# Antibody Fv design against an O-methyltransferase dimerisation domain

The target is a plant O-methyltransferase dimerisation domain-containing protein from Actinomycetes, or possibly one domain of it: MTFNLQATRDVVEIITGGWRAQALYTAVKLGLPDHVEAGRTTRSELAESAGVNEEGIQRLMRLLVAMGVFEGNGSTGYRNTEVSAALLDGPSPCATCACSTARSSTPPGDTPTTP

The starting design is an antibody Fv with heavy and light variable domains: VH: EVKLEESGGGLVQPGGSMKLSCAASGFTFSIKDFDWVRQSPEKGLEWVAEIHAPDDGGAIHYAESVKGRFTVSRDDSKSSVYLQMNSLRAEDTGIYYCSGNDQKYWGQGTLVTVSA VL: QVVLTQSPGIMSASPGEKVTITCSASSSVERMYWFQQKPGTSPKLWIYSASNLRSGVPARFRGSGSGTSYSLTISRMEAEDAATYYCQQRSNGLRTFGGGTKLEIK

The predicted pose of the binder on its target:
Amino acid sequence: MTFNLQATRDVVEIITGGWRAQALYTAVKLGLPDHVEAGRTTRSELAESAGVNEEGIQRLMRLLVAMGVFEGNGSTGYRNTEVSAALLDGPSPCATCACSTARSSTPPGDTPTTP
Amino acid sequence: EVKLEESGGGLVQPGGSMKLSCAASGFTFSIKDFDWVRQSPEKGLEWVAEIHAPDDGGAIHYAESVKGRFTVSRDDSKSSVYLQMNSLRAEDTGIYYCSGNDQKYWGQGTLVTVSA
Amino acid sequence: QVVLTQSPGIMSASPGEKVTITCSASSSVERMYWFQQKPGTSPKLWIYSASNLRSGVPARFRGSGSGTSYSLTISRMEAEDAATYYCQQRSNGLRTFGGGTKLEIK
Repeated sequence: MTFNLQATRDVVEIITGGWRAQALYTAVKLGLPDHVEAGRTTRSELAESAGVNEEGIQRLMRLLVAMGVFEGNGSTGYRNTEVSAALLDGPSPCATCACSTARSSTPPGDTPTTP
Repeated sequence: EVKLEESGGGLVQPGGSMKLSCAASGFTFSIKDFDWVRQSPEKGLEWVAEIHAPDDGGAIHYAESVKGRFTVSRDDSKSSVYLQMNSLRAEDTGIYYCSGNDQKYWGQGTLVTVSA
Repeated sequence: QVVLTQSPGIMSASPGEKVTITCSASSSVERMYWFQQKPGTSPKLWIYSASNLRSGVPARFRGSGSGTSYSLTISRMEAEDAATYYCQQRSNGLRTFGGGTKLEIK
């Protein structure tokens, strides 16, 4: 029985869950799925419409793309997936859950809304 | 403040070559895309080429009218974008603008005149 | 290759008048942009993604449309709005401009 292998995977999933939840919370707070759905899709367009700096959008969106939440890139434009589409129109059960989890489990860190 | 400044324009004979430069400052160059756009009285504004941010894969696209003759490039160490123009024609005459960050910022333009 | 046709090519408006400039595409486009250019200056991005005003653009401006038909509207003409306006589309990694509409103040 390989206790350390499975336990190690469980610990990593727990540790990284906080950062993923915070990223999702920030996406919902900034309305990024709704902006993308409305056609504001490039890094520059998202930064302007959400009122945040472009470096922050670049970092956040790269993480969200790596998590499978969005597709694309800042030069060509981002696209919603089924995951981010579940967050459309703000206070859905999925969006509400993501926000609640992020507040309780993620330590303070840089977001696109703070330099 | 963001600043784009084109240089390298002038008079050139048909069939000749010319290289334009665009020096950029005031933003993080590596996450910015850039375009070349030209303007003439006959055609108005005409998009020429784009180069994406390296962080986004660095894709390059050209207008059909210049494909095969023009080459766009960037040098991040000098925060500069270039347009190499070969086999120039009279219809390439115009003011060439460098624009950056999804065309949010524009330089003042540099005049290119292709004439015998 | 998408061709954009702007209408009218030139027009005049008195202060306070509503102005509408149109941009028709030869086929459906993914994104539409508007630029303002005054004589002796570079173009300025004015409206992005059909309807979003660039920061600093007066609220009297409005962009609208989809598919092949787009418009820029000024609810109440001001002298400072006199300029040439260009639409620009982006589709399949390529951009094309319309021919421009010169807007003059009466």

The site on the target is polar and rich in charge. Helices contribute Arg43, Ser44, Glu45, Glu48, Ser49, Glu54, Glu55, Gln58 and Arg62, while loops contribute Gly39 to Thr42 and Asn73 to Thr76.

All structures and binding outcomes here come from computational prediction, not from experiments. Each trial changes the parent, meaning the best design so far, and is compared with it. Antibody residues are labelled heavy-chain or light-chain and numbered sequentially along each chain, without an antibody numbering scheme.

## 1. Light-chain Arg31Lys

Light-chain Arg31, in CDR-L1, hydrogen bonds to the target's Thr41 and the backbone of Thr76. With lysine in its place, predicted affinity increases, and the variant becomes the parent.

Lysine keeps the Thr41 bond, trades the Thr76 backbone for that of Gly39, and forms a salt bridge with target Glu45. Both side chains are positive, so the gain probably comes from placement: lysine's compact amino group seems to fit among these partners better than arginine's broad guanidinium.

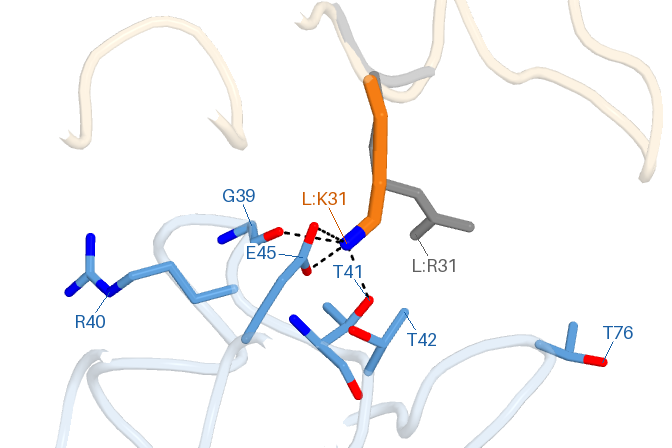
Light-chain Arg31Lys, with the old side chain in gray, the new one in orange and target residues, including Gly39, Thr41, Glu45 and Thr76, in blue. Throughout, dashed lines are the polar contacts of just the one model drawn; the description keeps to bonds found in a majority of the models.

## 2. Light-chain Lys31Gly

This substitution removes the side chain that reaches the target's Gly39, Thr41 and Glu45. Predicted affinity decreases, so lysine stays.

Glycine makes no lasting contact, and light-chain Arg90 loses its bond to the target's Ser75 backbone. Heavy-chain Asp33 gains contacts with target Arg43 and Ser75, but these apparently cannot make up for the missing lysine.

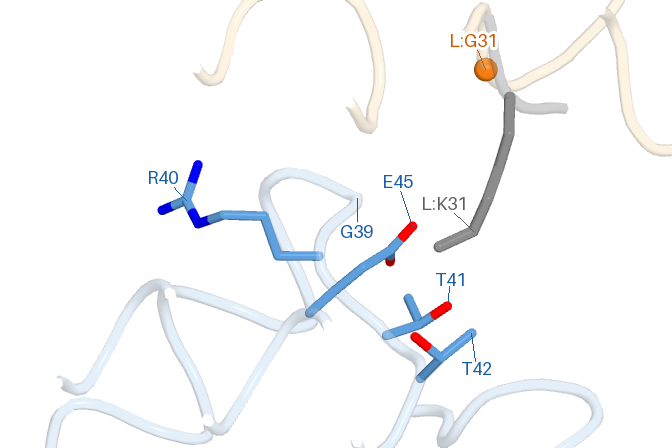
Light-chain Lys31Gly beside target Gly39, Thr41 and Glu45.

## 3. Heavy-chain Asp55Glu and light-chain Asn52Ser

Heavy-chain Asp55, in CDR-H2, only grazes the target's Gln58 in the parent. Light-chain Asn52, in CDR-L2, hydrogen bonds to target Arg40 and rests against it. The double variant is more likely to bind, by the model, and both substitutions are carried forward.

Glutamate packs against and hydrogen bonds to target Gln58, and forms a salt bridge with Arg62. Serine keeps the Arg40 bond without the packing. Nearby, heavy-chain Asp33 engages target Arg43 and Ser75, while heavy-chain Asp56 loses some contact with the target's Asn73 and Gly74. Glutamate's extra reach is a plausible explanation, but neither substitution is tested alone.

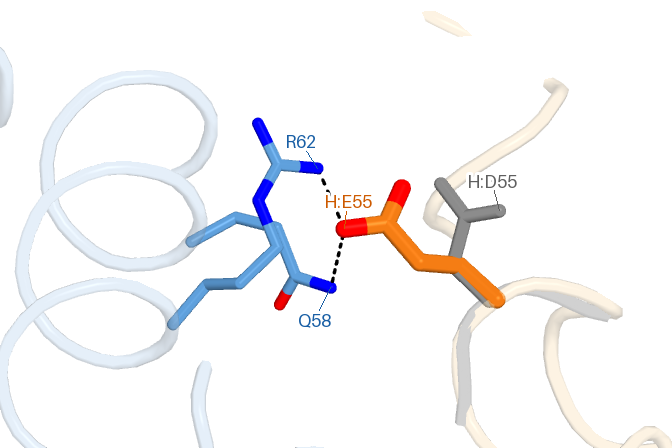
Heavy-chain Asp55Glu beside target Gln58 and Arg62.

## 4. Heavy-chain Ile31Val

Heavy-chain Ile31, in CDR-H1, lies against the target's Glu54, Glu55 and Gln58, and its backbone hydrogen bonds to Arg43. Shortening it to valine decreases predicted affinity, and the parent is kept.

The backbone bond survives, but the packing disappears. Even polar residues offer a nonpolar surface along their carbon stems, and valine, one carbon smaller, is probably too short to cover it.

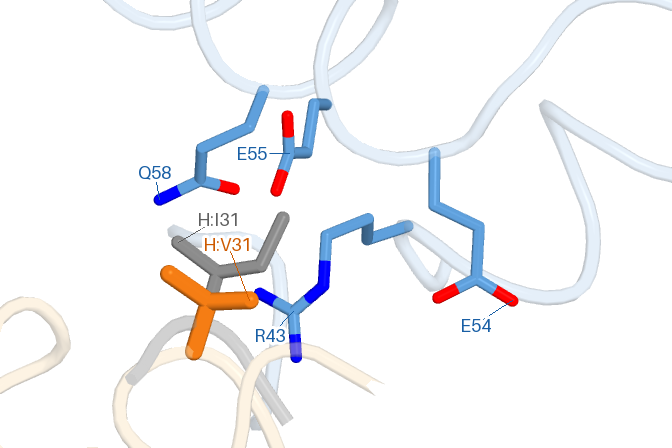
Heavy-chain Ile31Val beside target Arg43, Glu54, Glu55 and Gln58.

## 5. Heavy-chain Lys104Asn and light-chain Lys31Asp

Heavy-chain Lys104, in CDR-H3, forms salt bridges with the target's Glu48 and Glu54. Light-chain Lys31 pairs with target Glu45 and hydrogen bonds to Gly39 and Thr41. Replacing both makes the design far less likely to bind, by the model, and neither change is kept.

No reliable binding arrangement emerges, so new contacts cannot be described. The pair removes positive charge facing an acidic patch and introduces a negative charge near target Glu45. Lost attraction and added repulsion are likely causes, though each substitution's share is unknown.

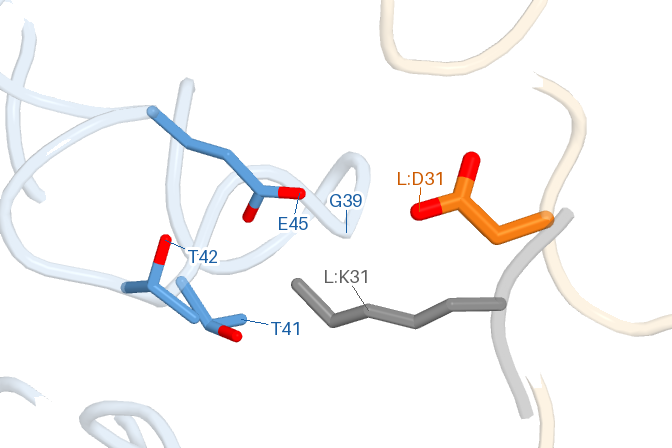
Light-chain Lys31Asp with target Gly39, Thr41, Thr42 and Glu45.

## 6. Heavy-chain Asn101Ser

Heavy-chain Asn101, in CDR-H3, hydrogen bonds to the target's Glu54 and, through its own backbone, to Ser44. Serine increases predicted affinity, making this variant the new parent.

Both bonds persist. Heavy-chain Thr28 gains a backbone bond to target Glu55, heavy-chain Lys32 switches from a salt bridge to packing against target Glu54, and heavy-chain Asp102 loses its packing on target Ser44. The smaller side chain may let the loops settle differently, but the contacts do not clearly explain the gain.

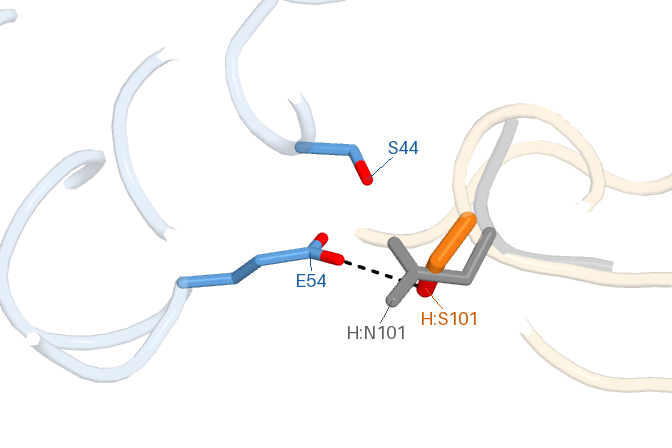
Heavy-chain Asn101Ser beside target Ser44 and Glu54.

## 7. Heavy-chain Ala53Ile

Heavy-chain Ala53, in CDR-H2, makes only glancing contact with the target's Arg43 and Ser75. With isoleucine, predicted affinity is about the same, and alanine is retained.

Isoleucine brushes those residues and Gln58 without packing firmly. There seems to be room for the extra bulk, but no snug pocket to reward it.

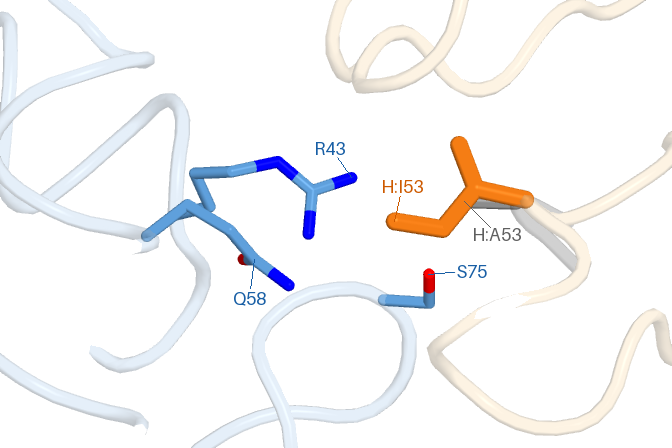
Heavy-chain Ala53Ile near target Arg43, Gln58 and Ser75.

## 8. Heavy-chain Gln103Glu

Heavy-chain Gln103 sits in CDR-H3 without a stable target contact. Changing it to glutamate leaves predicted affinity essentially unchanged, and the parent stands.

Glutamate also finds no partner, and contacts elsewhere show both gains and losses. The added charge probably lies too far from the target's acidic residues to matter.

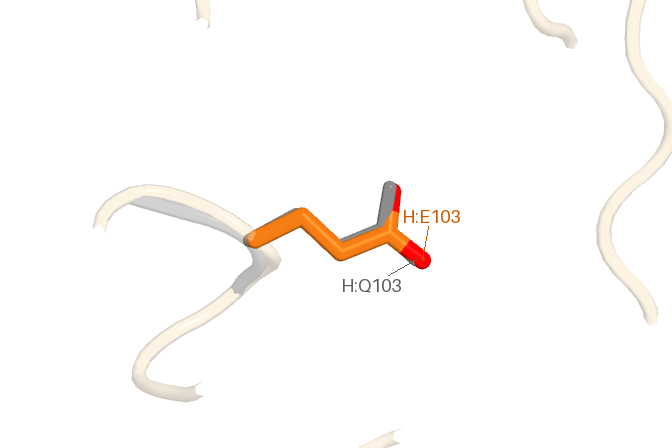
Heavy-chain Gln103Glu, with no target residue close enough to draw.

## 9. Heavy-chain Asp33Phe and light-chain Ser52Met

Heavy-chain Asp33, in CDR-H1, forms a salt bridge with the target's Arg43 and both packs against and hydrogen bonds to Ser75. Light-chain Ser52 hydrogen bonds to target Arg40. Predicted affinity decreases sharply with the two substitutions, and both are discarded.

The model cannot place this variant on the target with confidence. Each change puts a larger, nonpolar side chain where a polar one meets an arginine. Lost polar bonds and crowding could both contribute, and the trial does not separate the two positions.

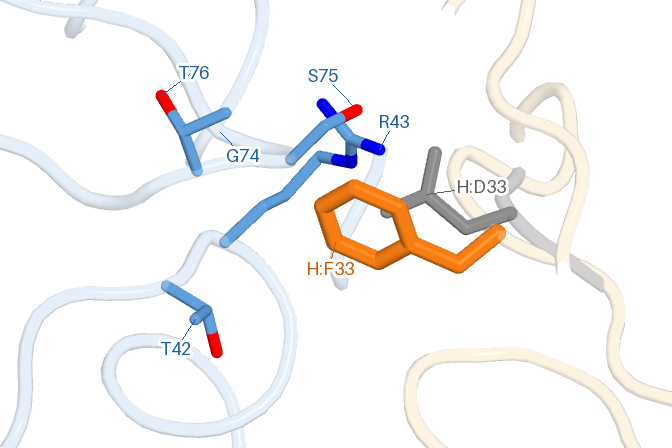
Heavy-chain Asp33Phe, laid onto the parent's pose, with target Arg43 and the Gly74 to Thr76 loop.

## 10. Light-chain Met32Phe

Light-chain Met32, in CDR-L1, has no persistent contact with the target. The phenylalanine variant is about as likely to bind, by the model, and is not adopted.

The ring does not engage the target either, which probably explains the small effect. Some hydrogen bonds disappear elsewhere, including that from light-chain Tyr33 to target Glu45, while heavy-chain Lys32 regains its salt bridge with target Glu54.

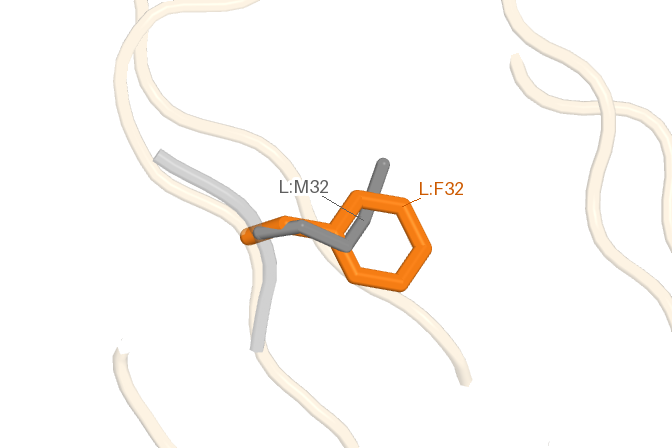
Light-chain Met32Phe, with no target residue near enough to show.

## 11. Heavy-chain His52Gln and Gln103Glu

Heavy-chain His52, in CDR-H2, rests against the target's Ser75, while heavy-chain Gln103 has no regular partner. Together the substitutions make no clear difference to predicted affinity, so the parent remains.

Glutamine takes over the packing on target Ser75, and the glutamate again stays clear of the target. That packing does not appear to need histidine's ring.

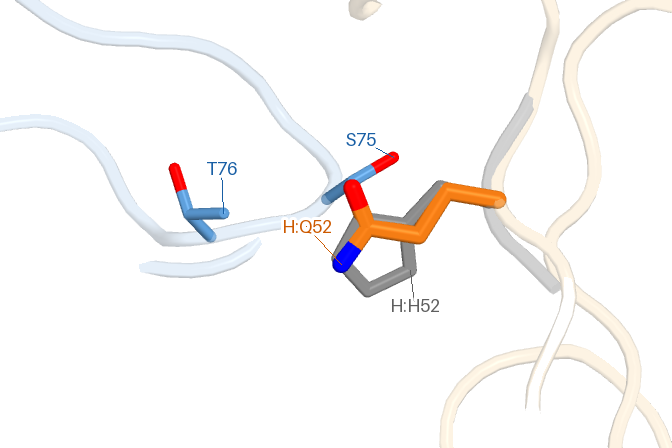
Heavy-chain His52Gln beside target Ser75 and Thr76.

## 12. Heavy-chain Asp56Ser

Heavy-chain Asp56, in CDR-H2, forms a salt bridge with the target's Arg43, packs against Asn73 and Ser75, and hydrogen bonds to both the side chain and backbone of Ser75. With serine, the design is much less likely to bind, by the model, and aspartate stays.

The prediction gives no dependable bound structure. Because this is the only change, it points directly to heavy-chain Asp56 as an anchor. Its carboxylate probably holds the target's Arg43 and Ser75 loop at once, which a short, neutral hydroxyl cannot do.

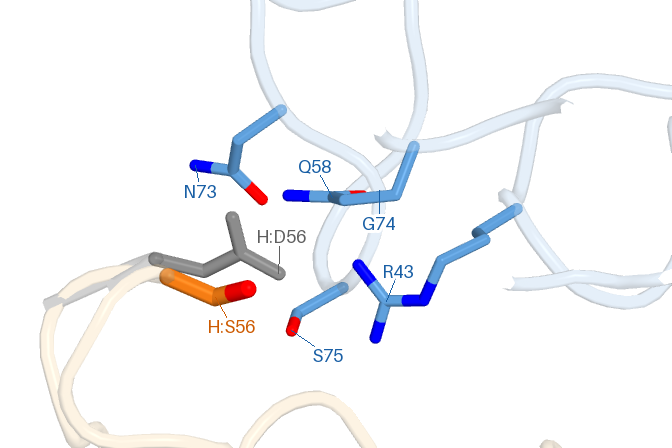
Heavy-chain Asp56Ser, laid onto the parent's pose, with target Arg43, Gln58, Asn73, Gly74 and Ser75.

## 13. Light-chain Arg95Lys

Light-chain Arg95, in CDR-L3, makes no sustained target contact. Predicted affinity holds roughly level with lysine, and the parent is unchanged.

Lysine likewise stays off the target. The same exchange helps at light-chain position 31, but here the amino group has no apparent partner to reach.

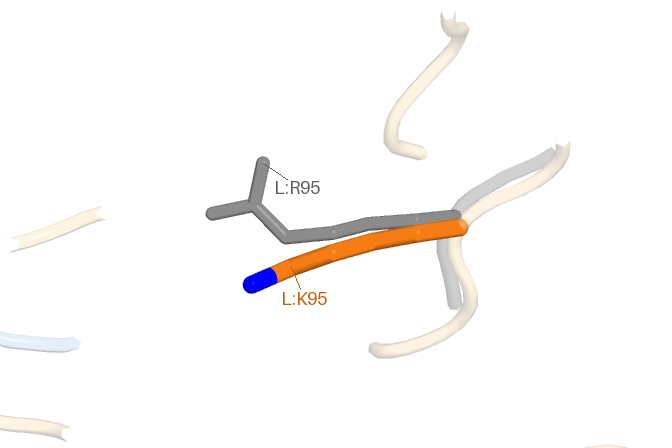
Light-chain Arg95Lys, with no target residue within drawing range.

## 14. Heavy-chain Asp102Arg

Heavy-chain Asp102, in CDR-H3, hydrogen bonds to the target's Thr42 and sits close to the like charge of Glu45. Reversing its charge with arginine decreases predicted affinity, and the substitution is dropped.

Arginine forms no salt bridge with target Glu45. It instead packs on Thr42 and bonds to the Ser75 backbone. The original Thr42 hydrogen bond is lost, as are the links from heavy-chain Lys104 to target Ser44 and Glu54. The long side chain probably disturbs more than the removal of repulsion repays.

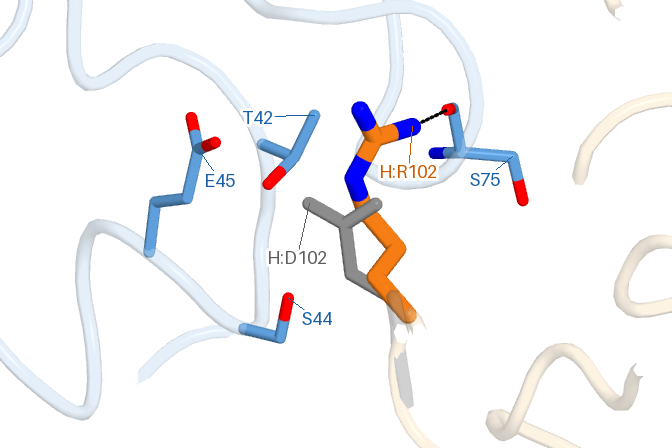
Heavy-chain Asp102Arg among target Thr42, Ser44, Glu45 and Ser75.

## 15. Heavy-chain Lys32His

Heavy-chain Lys32, in CDR-H1, packs against the target's Glu54 and forms a salt bridge with Glu55. Histidine gives about the same predicted affinity, and lysine is kept.

The salt bridge goes, but histidine packs against and hydrogen bonds to target Glu54. Heavy-chain Ile31 also gains packing there. These contacts may offset the loss, suggesting that a full positive charge is dispensable at this position.

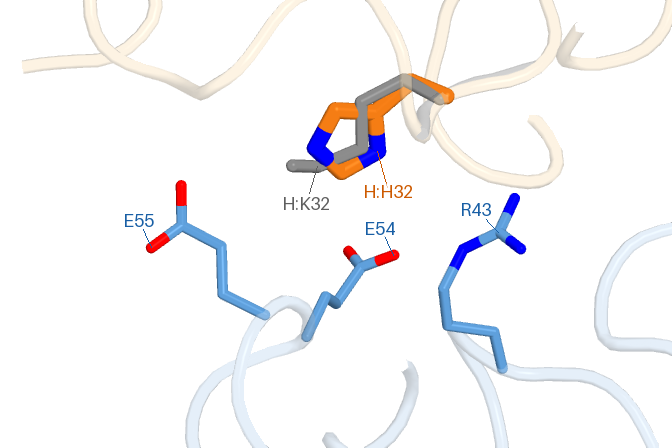
Heavy-chain Lys32His near target Arg43, Glu54 and Glu55.

## 16. Heavy-chain His52Gln and light-chain Arg95Lys

Heavy-chain His52 lies against the target's Ser75, and light-chain Arg95 has no steady partner. The combined variant is neither clearly more nor less likely to bind, by the model, and does not replace the parent.

Glutamine again preserves the packing, and lysine again makes no lasting contact, consistent with the earlier trials containing these substitutions.

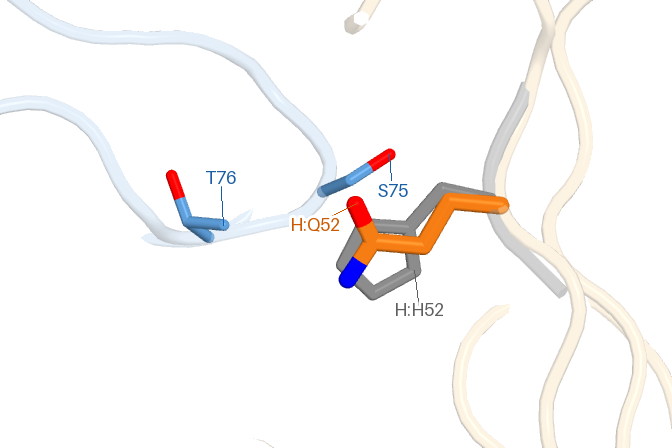
Heavy-chain His52Gln next to target Ser75 and Thr76.

## The final design

The best design overall comes from trial 6 and carries heavy-chain Asp55Glu and Asn101Ser with light-chain Arg31Lys and Asn52Ser. Its predicted affinity is far higher than that of the starting design, and its interface is modelled with confidence.

Its sequences are: VH: EVKLEESGGGLVQPGGSMKLSCAASGFTFSIKDFDWVRQSPEKGLEWVAEIHAPEDGGAIHYAESVKGRFTVSRDDSKSSVYLQMNSLRAEDTGIYYCSGSDQKYWGQGTLVTVSA VL: QVVLTQSPGIMSASPGEKVTITCSASSSVEKMYWFQQKPGTSPKLWIYSASSLRSGVPARFRGSGSGTSYSLTISRMEAEDAATYYCQQRSNGLRTFGGGTKLEIK

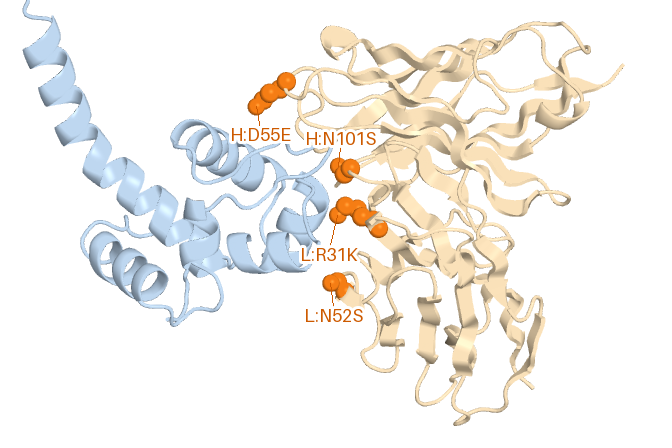
The whole final complex, with the target in pale blue, the antibody in pale orange and side chains that differ from the start as orange spheres.

## What this target wants from a binder

The predictions favor well-placed charges on both sides of the site. Facing the target's Arg43 and Ser75, they favor aspartate at heavy-chain position 56, the clearest anchor. Heavy-chain Asp33 shares those partners, and heavy-chain Glu55 reaches target Gln58 and Arg62. Facing the acidic patch, they favor lysine at light-chain position 31 for target Glu45, alongside heavy-chain Lys104 for target Glu48 and Glu54. The evidence for heavy-chain positions 33, 55 and 104 comes only from paired substitutions.

Size also matters to the model. It prefers isoleucine to valine at heavy-chain position 31, serine to asparagine at 101, and aspartate to arginine at 102. Light-chain position 52 keeps its bond to target Arg40 with either serine or asparagine. The changes tried at heavy-chain positions 32, 52, 53 and 103 and light-chain positions 32 and 95 are tolerated without clear benefit.

The predictions argue against removing the charged anchors, trimming side chains that pack, putting bulky nonpolar groups in place of the polar partners of the target's arginines, and reversing a charge merely because a like charge is nearby.